The target is a YopX protein domain-containing protein from Savagea, and the sequence used here may be a single domain of it. The site spans a helical stretch near its C-terminus and the neighbouring strands and loops.

Target sequence: MKSFRYWDEETKQMSEEAKDGAIAMERYPKKSADNQPLYEQDLVQLVQYDGLLRNEYFGVLKKQNGAFVVEDLGEGIVEINEEKAHIFKLGNIFENPDMIKNLRRSISGYYGC

Starting sequence of the 66-residue minibinder: SPSDENRAFAYFLLRYILENYRERLEAAEEGGEEEEAEAISADYERLYKIALRQSEAWQKIEEELQ

The two are predicted to dock like this:
Amino acid sequence: MKSFRYWDEETKQMSEEAKDGAIAMERYPKKSADNQPLYEQDLVQLVQYDGLLRNEYFGVLKKQNGAFVVEDLGEGIVEINEEKAHIFKLGNIFENPDMIKNLRRSISGYYGC
Amino acid sequence: SPSDENRAFAYFLLRYILENYRERLEAAEEGGEEEEAEAISADYERLYKIALRQSEAWQKIEEELQ
């Protein structure tokens, strides 16, 4: 499993090989709950437990101040509790550029109906 | 039980999202909006595959919590 994933904006290609001018994305240290590799800028569902309370988030996997976080679509920055968190990969912001907008629209309809 | 509710809630929200996509796809098709319909359909297919895998992964997570 490679330590980085790269996005070349000119060719619109994702690669494991570094290239000048490509956007580098660091690998998250654990696989998703369904055994998929995770990287910065992945769109994810984060589910984490606080006792019996289950918290759900949909957002972008990012690295801030040396730690991975999820920038939730509604709540902002959410810390990941690795021992109690389950992460599912939905896509990424480069290969799935419209997914954030579509997720927001669907989630807003769920709570705003 | 909390375990059953947690599984149903996670699957319910993603299922709600999928139903919303399907409704939007139908509306786009009825309105003749081909490009929008194709974009919605691509997202739907991706999310649907994730929902199938999530069900299996969730079952394993719950077994480990026992």

All structures are computed, as is every judgement that a mutation strengthens, weakens or preserves binding; nothing is measured. Each design is made from, and compared with, the best so far, called the incumbent. Mutated residues always belong to the binder, and the partners they touch to the target.

## Design 1

Alanine 57, in helix 3, is changed to threonine. The starting design cannot be placed reliably on the target, so the alanine has no assignable contacts. Seemingly, the variant's predicted affinity is about the same. Its placement is equally uncertain, and the starting design remains the incumbent.

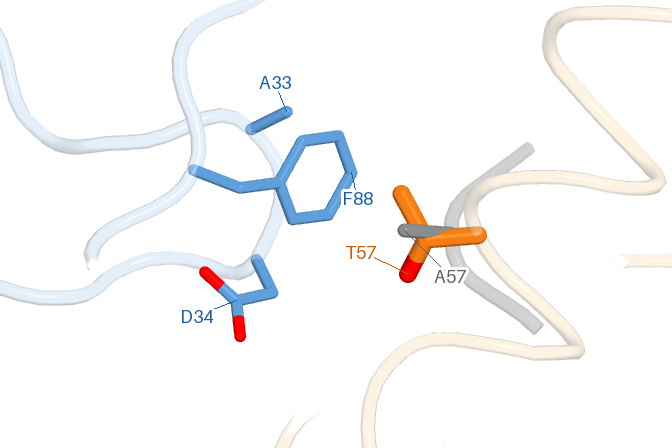
Alanine 57 to threonine with target Ala33, Asp34 and Phe88; close-ups show the old side chain in gray, the new in orange and target residues in blue. Each close-up shows one of several predicted models, with close polar atoms joined by dashes; the text follows the consensus of the predictions, so the two can differ.

## Design 2

Alanine 39, also in helix 3 and without assignable contacts, is changed to serine. Taken alone, this mutation is predicted to tighten binding, and it is carried forward. The binder now adopts a defined position, with Ser39 hydrogen-bonded to target Asp98 and Asn102. The added hydroxyl probably helps fix helix 3 against these polar side chains, which a methyl group cannot do.

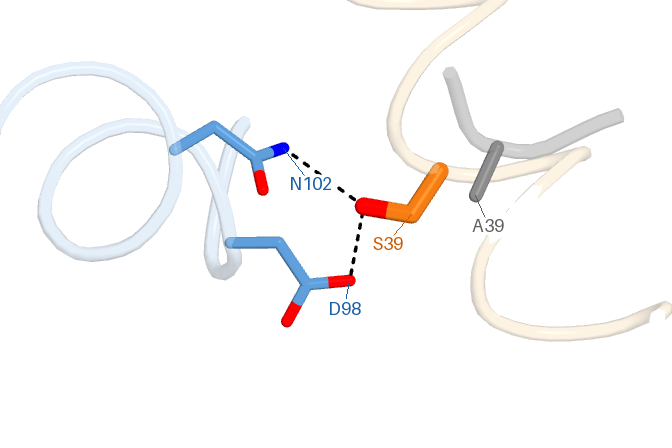
Alanine 39 to serine, with target Asp98 and Asn102.

## Design 3

Tyrosine 16 is changed to isoleucine, glutamate 36 to alanine and aspartate 43 to isoleucine. Tyr16, in helix 2, lies against target Gly109 and Tyr110 and hydrogen-bonds to the Gly109 backbone. In helix 3, Glu36 forms salt bridges with Lys101 and Arg105, while Asp43 rests on Met99 and hydrogen-bonds to Asn102.

All told, the variant is predicted to bind more weakly and is discarded. It has no reliable placement, perhaps because none of the replacements can make the former polar contacts.

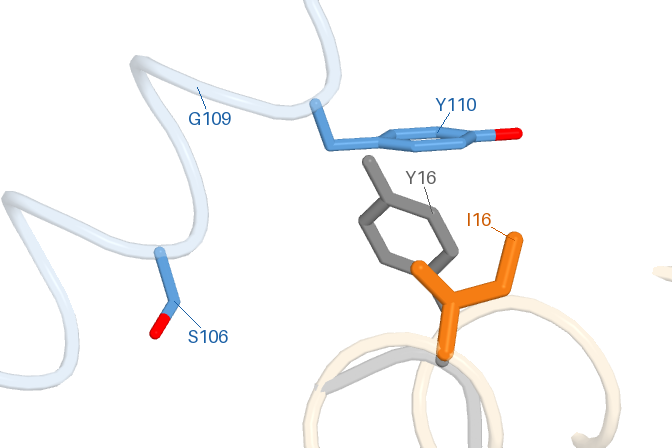
Tyrosine 16 to isoleucine, with target Ser106, Gly109 and Tyr110.

## Design 4

Asparagine 20 is changed to aspartate, glutamate 36 to leucine and aspartate 43 to glutamate. Asn20, in helix 2, hydrogen-bonds to target Ser106; Glu36 pairs with Lys101 and Arg105, and Asp43 meets Met99 and Asn102.

Predicted affinity seems about the same, so the incumbent stays. Asp20 and Glu43 retain the hydrogen bonds, which may explain the tolerance, although Glu43 approaches the like charge of target Asp98. Leu36 has no lasting partner, and binder Ile17 and Tyr21 lose contacts.

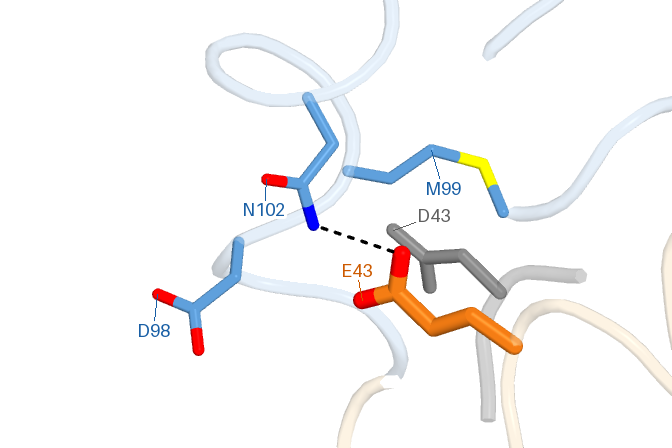
Aspartate 43 to glutamate, with target Asp98, Met99 and Asn102.

## Design 5

In helix 3, arginine 46 is changed to glutamine and isoleucine 50 to valine. Arg46 only grazes target Leu90, Asn96 and Met99, and Ile50 sits against Leu90.

Taken together, these mutations are predicted to tighten binding, and both are kept. Gln46 hydrogen-bonds to the Leu90 backbone and leans on Met99, while Val50 preserves the Leu90 contact. Binder Asn6 and Phe9 also reach target Arg54, though Ile17 and Trp58 each lose a contact. The shorter side chains may seat the helix better, but their contributions cannot be separated.

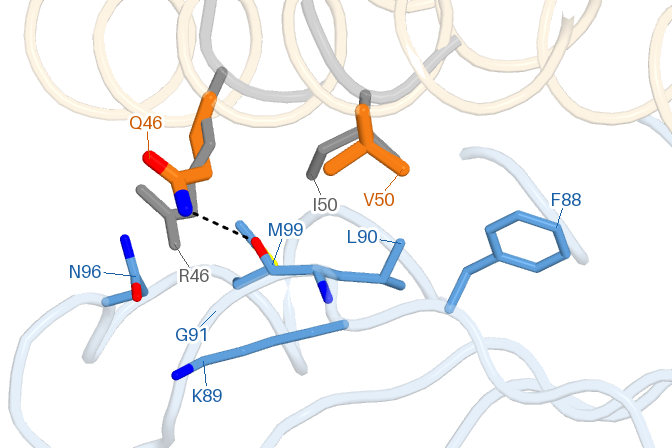
Arginine 46 to glutamine and isoleucine 50 to valine, with target Phe88, Lys89, Leu90, Gly91, Asn96 and Met99.

## Design 6

Leucine 13 is changed to valine, isoleucine 40 to alanine and aspartate 43 to glutamate. Leu13, in helix 2, nestles against target Phe58 and Tyr110, Ile40 brushes Asn102, and Asp43 meets Met99 and Asn102.

All told, modelled binding is weaker, and the incumbent stands. Val13 keeps both aromatic partners and adds Glu56, Ala40 makes no stable contact, and Glu43 again nears Asp98. Binder Tyr21 and Arg24 lose their links to target Leu103 and Ser106, suggesting that helix 2 sits less well.

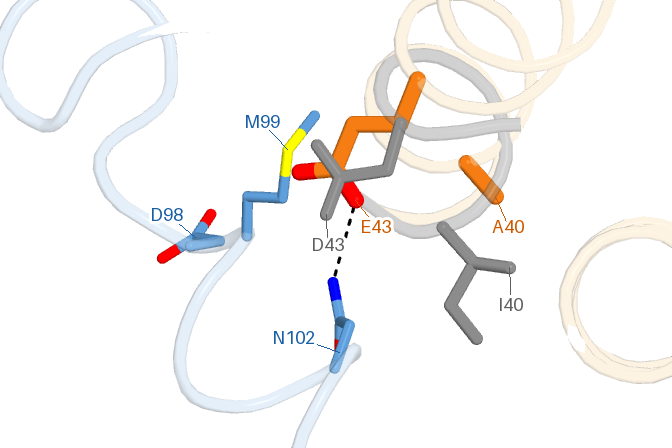
Aspartate 43 to glutamate and isoleucine 40 to alanine, with target Asp98, Met99 and Asn102.

## Design 7

Asparagine 6 is changed to lysine, phenylalanine 9 to tyrosine and aspartate 43 to asparagine. Asn6, in helix 1, touches target Tyr49 and Arg54, with a backbone hydrogen bond to the latter. Phe9, in the following loop, lies against Arg54, Glu56 and Tyr110, and Asp43 has its usual partners.

The variant's computed affinity appears lower, and it is set aside. Lys6 retains only Tyr49, Tyr9 merely skims Arg54 and Glu56, and Asn43 still bonds to Asn102. Either the looser N-terminal contacts or the lost charge at position 43 could contribute.

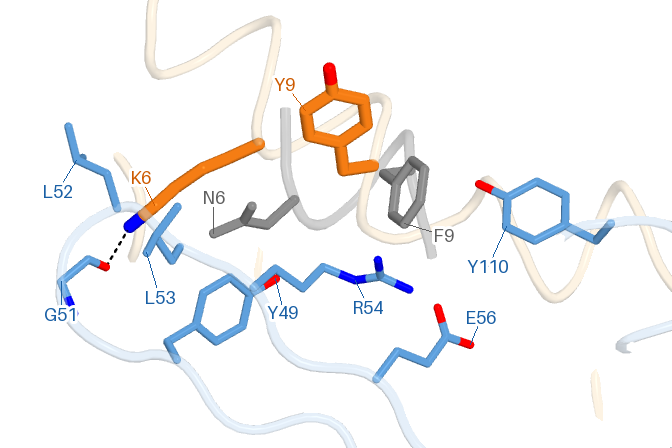
Asparagine 6 to lysine and phenylalanine 9 to tyrosine, with target Tyr49, Gly51, Leu52, Leu53, Arg54, Glu56 and Tyr110.

## Design 8

Phenylalanine 9 is changed to tyrosine, tyrosine 21 to arginine and glutamine 46 to methionine. Phe9 touches target Arg54, Glu56 and Tyr110. Tyr21, in helix 2, lies along Asn102 and Ser106 and hydrogen-bonds to the Leu103 backbone, while Gln46 bonds to the Leu90 backbone.

Taken as a set, the mutations are predicted to loosen binding greatly, and none is kept. The binder can no longer be placed with confidence. Disturbing two hydrogen bonds to the target's backbone is a plausible cause, although no mutation is isolated.

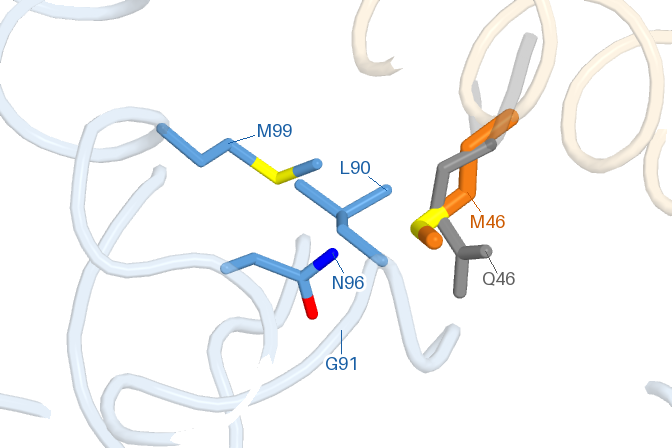
Glutamine 46 to methionine, with target Leu90, Gly91, Asn96 and Met99.

## Design 9

Glutamate 36, which forms salt bridges with target Lys101 and Arg105, is changed to leucine. All told, the variant is expected to bind about as well as the incumbent, which stays. Leu36 finds no lasting partner, so the salt bridges seem dispensable. Such pairs often contribute little when water competes for the charges.

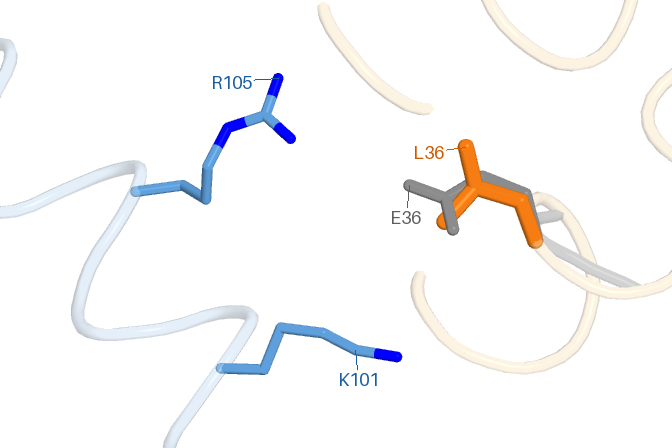
Glutamate 36 to leucine, with target Lys101 and Arg105.

## Design 10

Aspartate 43, resting on target Met99 and bonded to Asn102, is changed to lysine. Seemingly, predicted affinity is far lower, and the mutation is rejected. No reliable placement remains. A long, positive side chain probably suits this spot poorly, even with acidic target Asp98 nearby.

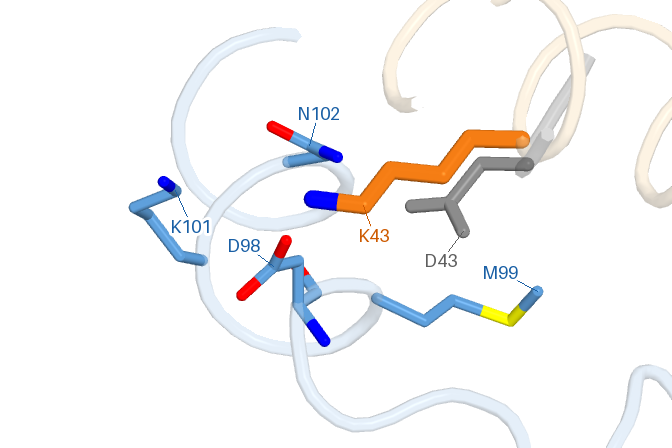
Aspartate 43 to lysine, overlaid on the earlier design's pose, with target Asp98, Met99, Lys101 and Asn102.

## Design 11

Alanine 10 is changed to lysine, leucine 25 to alanine and alanine 57 to valine. Ala10, in the loop, lightly touches target Gln45, Arg54 and Glu56. Leu25, in helix 2, has no regular partner, and Ala57 sits against Asp34 and Phe88.

Taken together, the mutations are predicted to tighten binding, and all three are carried forward. Lys10 hydrogen-bonds to target Tyr49 and lies along Arg54, which binder Asn6 and Phe9 release. Val57 adds a contact with Ala33, while Ala25 remains unengaged. The greater reach at positions 10 and 57 may account for the gain.

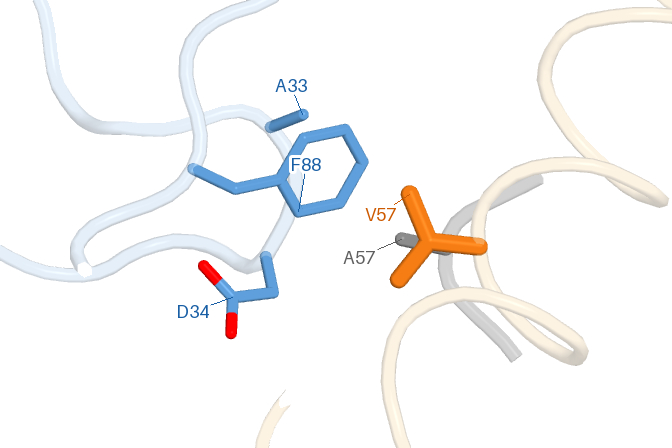
Alanine 57 to valine, with target Ala33, Asp34 and Phe88.

## Design 12

Tryptophan 58, in helix 3, is changed to phenylalanine. The tryptophan lies against Val47, His86 and Phe88 on the target's strands. All told, the variant is predicted to bind more strongly and becomes the incumbent. The phenylalanine has the same three partners, so the contacts do not explain the gain; the smaller ring may simply fit more easily.

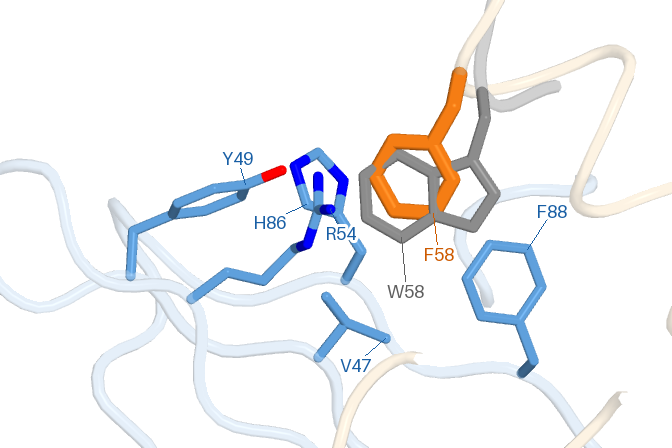
Tryptophan 58 to phenylalanine, with target Val47, Tyr49, Arg54, His86 and Phe88.

## Design 13

Aspartate 43, still against target Met99 and Asn102, is changed to asparagine, this time alone. The variant's modelled affinity appears far lower, and the aspartate stays. Asn43 keeps both contacts, and binder Tyr16 and Gln46 even gain one each, so contacts do not account for the loss. Because the two side chains are similar in shape, the negative charge probably matters, perhaps through attraction to target Lys101 and Arg105.

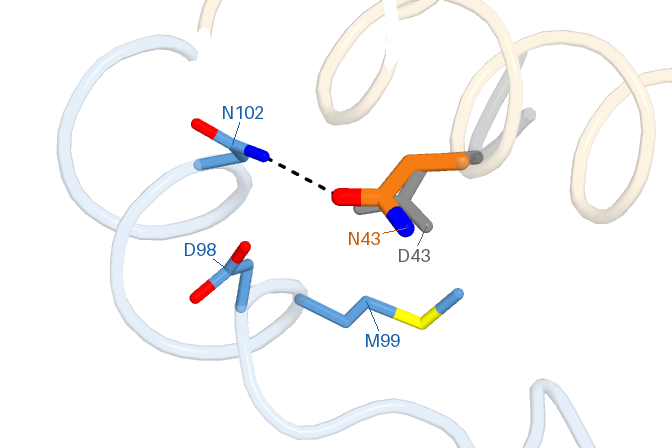
Aspartate 43 to asparagine, with target Asp98, Met99 and Asn102.

## Design 14

Aspartate 43, with the same partners, is changed to leucine. Taken alone, this mutation is predicted to weaken binding greatly and is discarded. Leu43 touches target Met99 and Asn102 but cannot hydrogen-bond to the latter. Binder Tyr21 and Arg24 also lose backbone partners on the target helix, while Val50, Phe58 and Ile61 gain contacts on the strands. Added nonpolar contact apparently cannot replace the carboxylate.

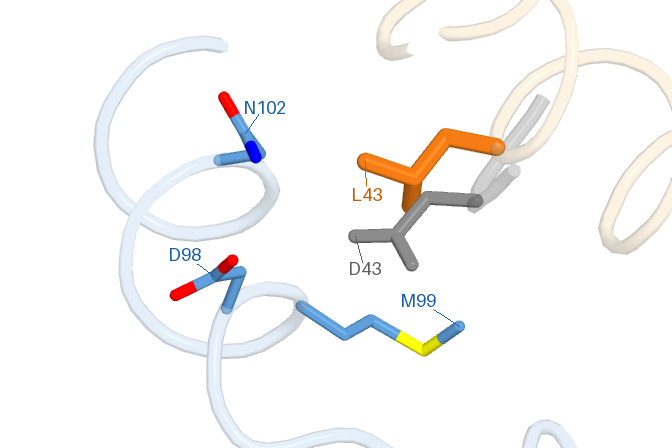
Aspartate 43 to leucine, with target Asp98, Met99 and Asn102.

## Design 15

In helix 2, phenylalanine 12 is changed to proline, asparagine 20 to aspartate and glutamate 23 to arginine. Phe12 grazes target Glu56, Asn20 hydrogen-bonds to Ser106, and Glu23 has no consistent partner.

All told, computed binding is stronger, and all three mutations are kept. Pro12 skims Arg54, Glu56 and Tyr110, Asp20 retains the Ser106 bond, and Arg23 stays unengaged. Binder Tyr11 now reaches target Val47, Leu14 makes a backbone hydrogen bond to Glu56, and Ile40 meets Asn102, although Tyr21 and Val57 shed contacts. Proline often suits the start of a helix and may organise this segment, but it is not tested alone.

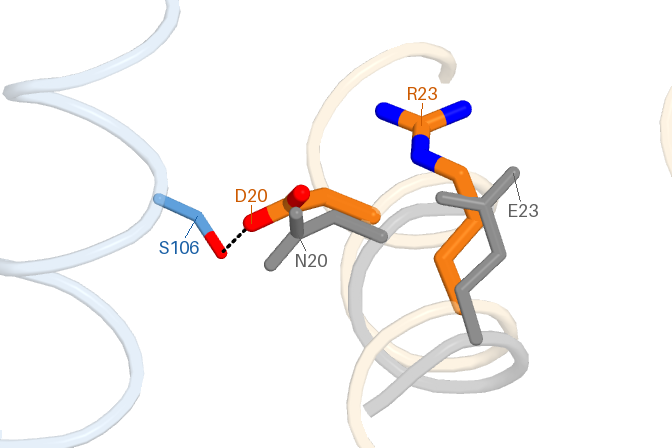
Asparagine 20 to aspartate and glutamate 23 to arginine, with target Ser106.

## Design 16

Glutamate 5 is changed to arginine and leucine 13 to proline. Glu5, in helix 1, has no regular partner. Leu13 lies against target Glu56, Phe58, Tyr110 and Tyr111, and its backbone hydrogen-bonds to Glu56.

Seemingly, predicted affinity is lower, so the incumbent remains. Arg5 stays unengaged, Pro13 retains only Tyr110, and binder Tyr11 and Leu14 lose contacts too. Proline is the likelier cause, since it lacks both a backbone NH and leucine's reach into the aromatic cluster.

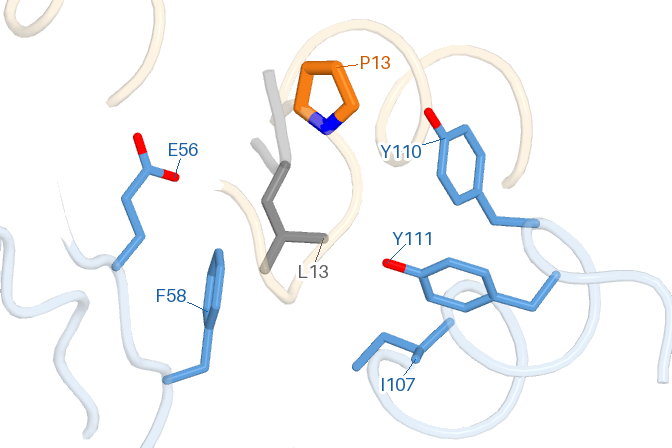
Leucine 13 to proline, with target Glu56, Phe58, Ile107, Tyr110 and Tyr111.

## Design 17

Glutamate 19, a helix 2 residue with no persistent target contact, is changed to arginine. Taken alone, the variant is expected to bind about as tightly as the incumbent, which is retained. Arg19 also stays clear of the target, which probably explains why the charge reversal matters little.

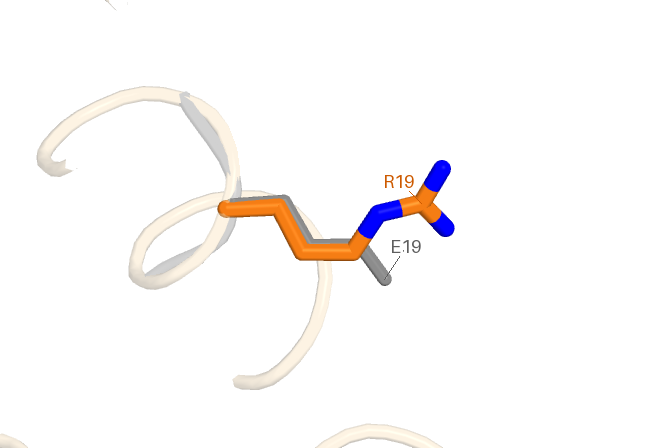
Glutamate 19 to arginine, with no target residue close enough to be drawn.

## Design 18

Tyrosine 11, in the loop before helix 2, is changed to serine. Its ring lies against target Val47, Arg54 and Glu56. All told, the variant is predicted to bind more weakly and is not kept. Ser11 hydrogen-bonds to Glu56, but binder Leu13 and Leu14 lose their backbone bonds to that residue. The ring probably both covers the strand surface and positions the start of helix 2, and new contacts from binder Phe58 do not compensate.

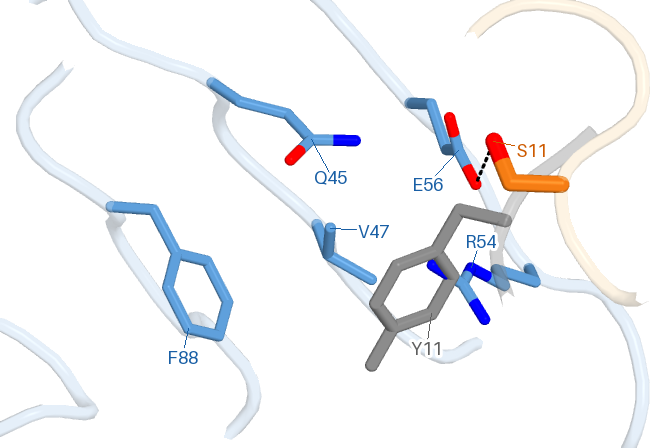
Tyrosine 11 to serine, with target Gln45, Val47, Arg54, Glu56 and Phe88.

## The final design

Design 15 is the best overall, with a confidently modelled interface and far stronger predicted binding than the starting design. It accumulates the mutations of designs 2, 5, 11, 12 and 15.

Final sequence: SPSDENRAFKYPLLRYILEDYRRRAEAAEEGGEEEEAESISADYEQLYKVALRQSEVFQKIEEELQ

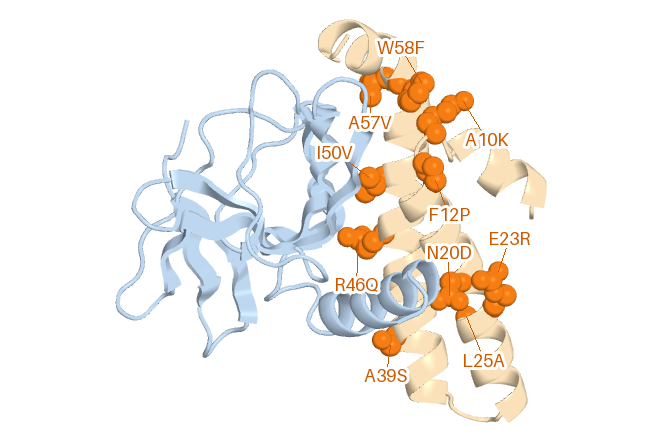
The final complex, with the target in pale blue, the binder in pale orange and side chains that differ from the start as orange spheres.

Against the target's helical stretch, the predictions favor small polar side chains on binder helix 3: serine at 39 for target Asp98 and Asn102 and, most clearly, aspartate at 43 for Met99 and Asn102. Binder Gln46 and Val50, favored as a pair, engage target Leu90. Phenylalanine is preferred to tryptophan at 58, although it has no steady contact in the final model, where binder Val57, Ile61 and Leu65 cover target residues from Lys84 to Phe88.

On the other side, the predictions favor an aromatic ring at binder position 11 and a leucine at 13, which reaches target Phe58, Tyr110 and Tyr111, with the backbone at 13 and 14 free to bond to Glu56. Binder Tyr16, Ile17, Asp20, Tyr21 and Arg24 line the target from Asn102 to Tyr110, though none is tested alone.

The predictions disfavor neutral or positive replacements at binder position 43, where even glutamate is tolerated in only one of two combinations. They also disfavor serine at 11 and, probably, proline at 13. Charge at binder positions 19 and 36 appears to matter little.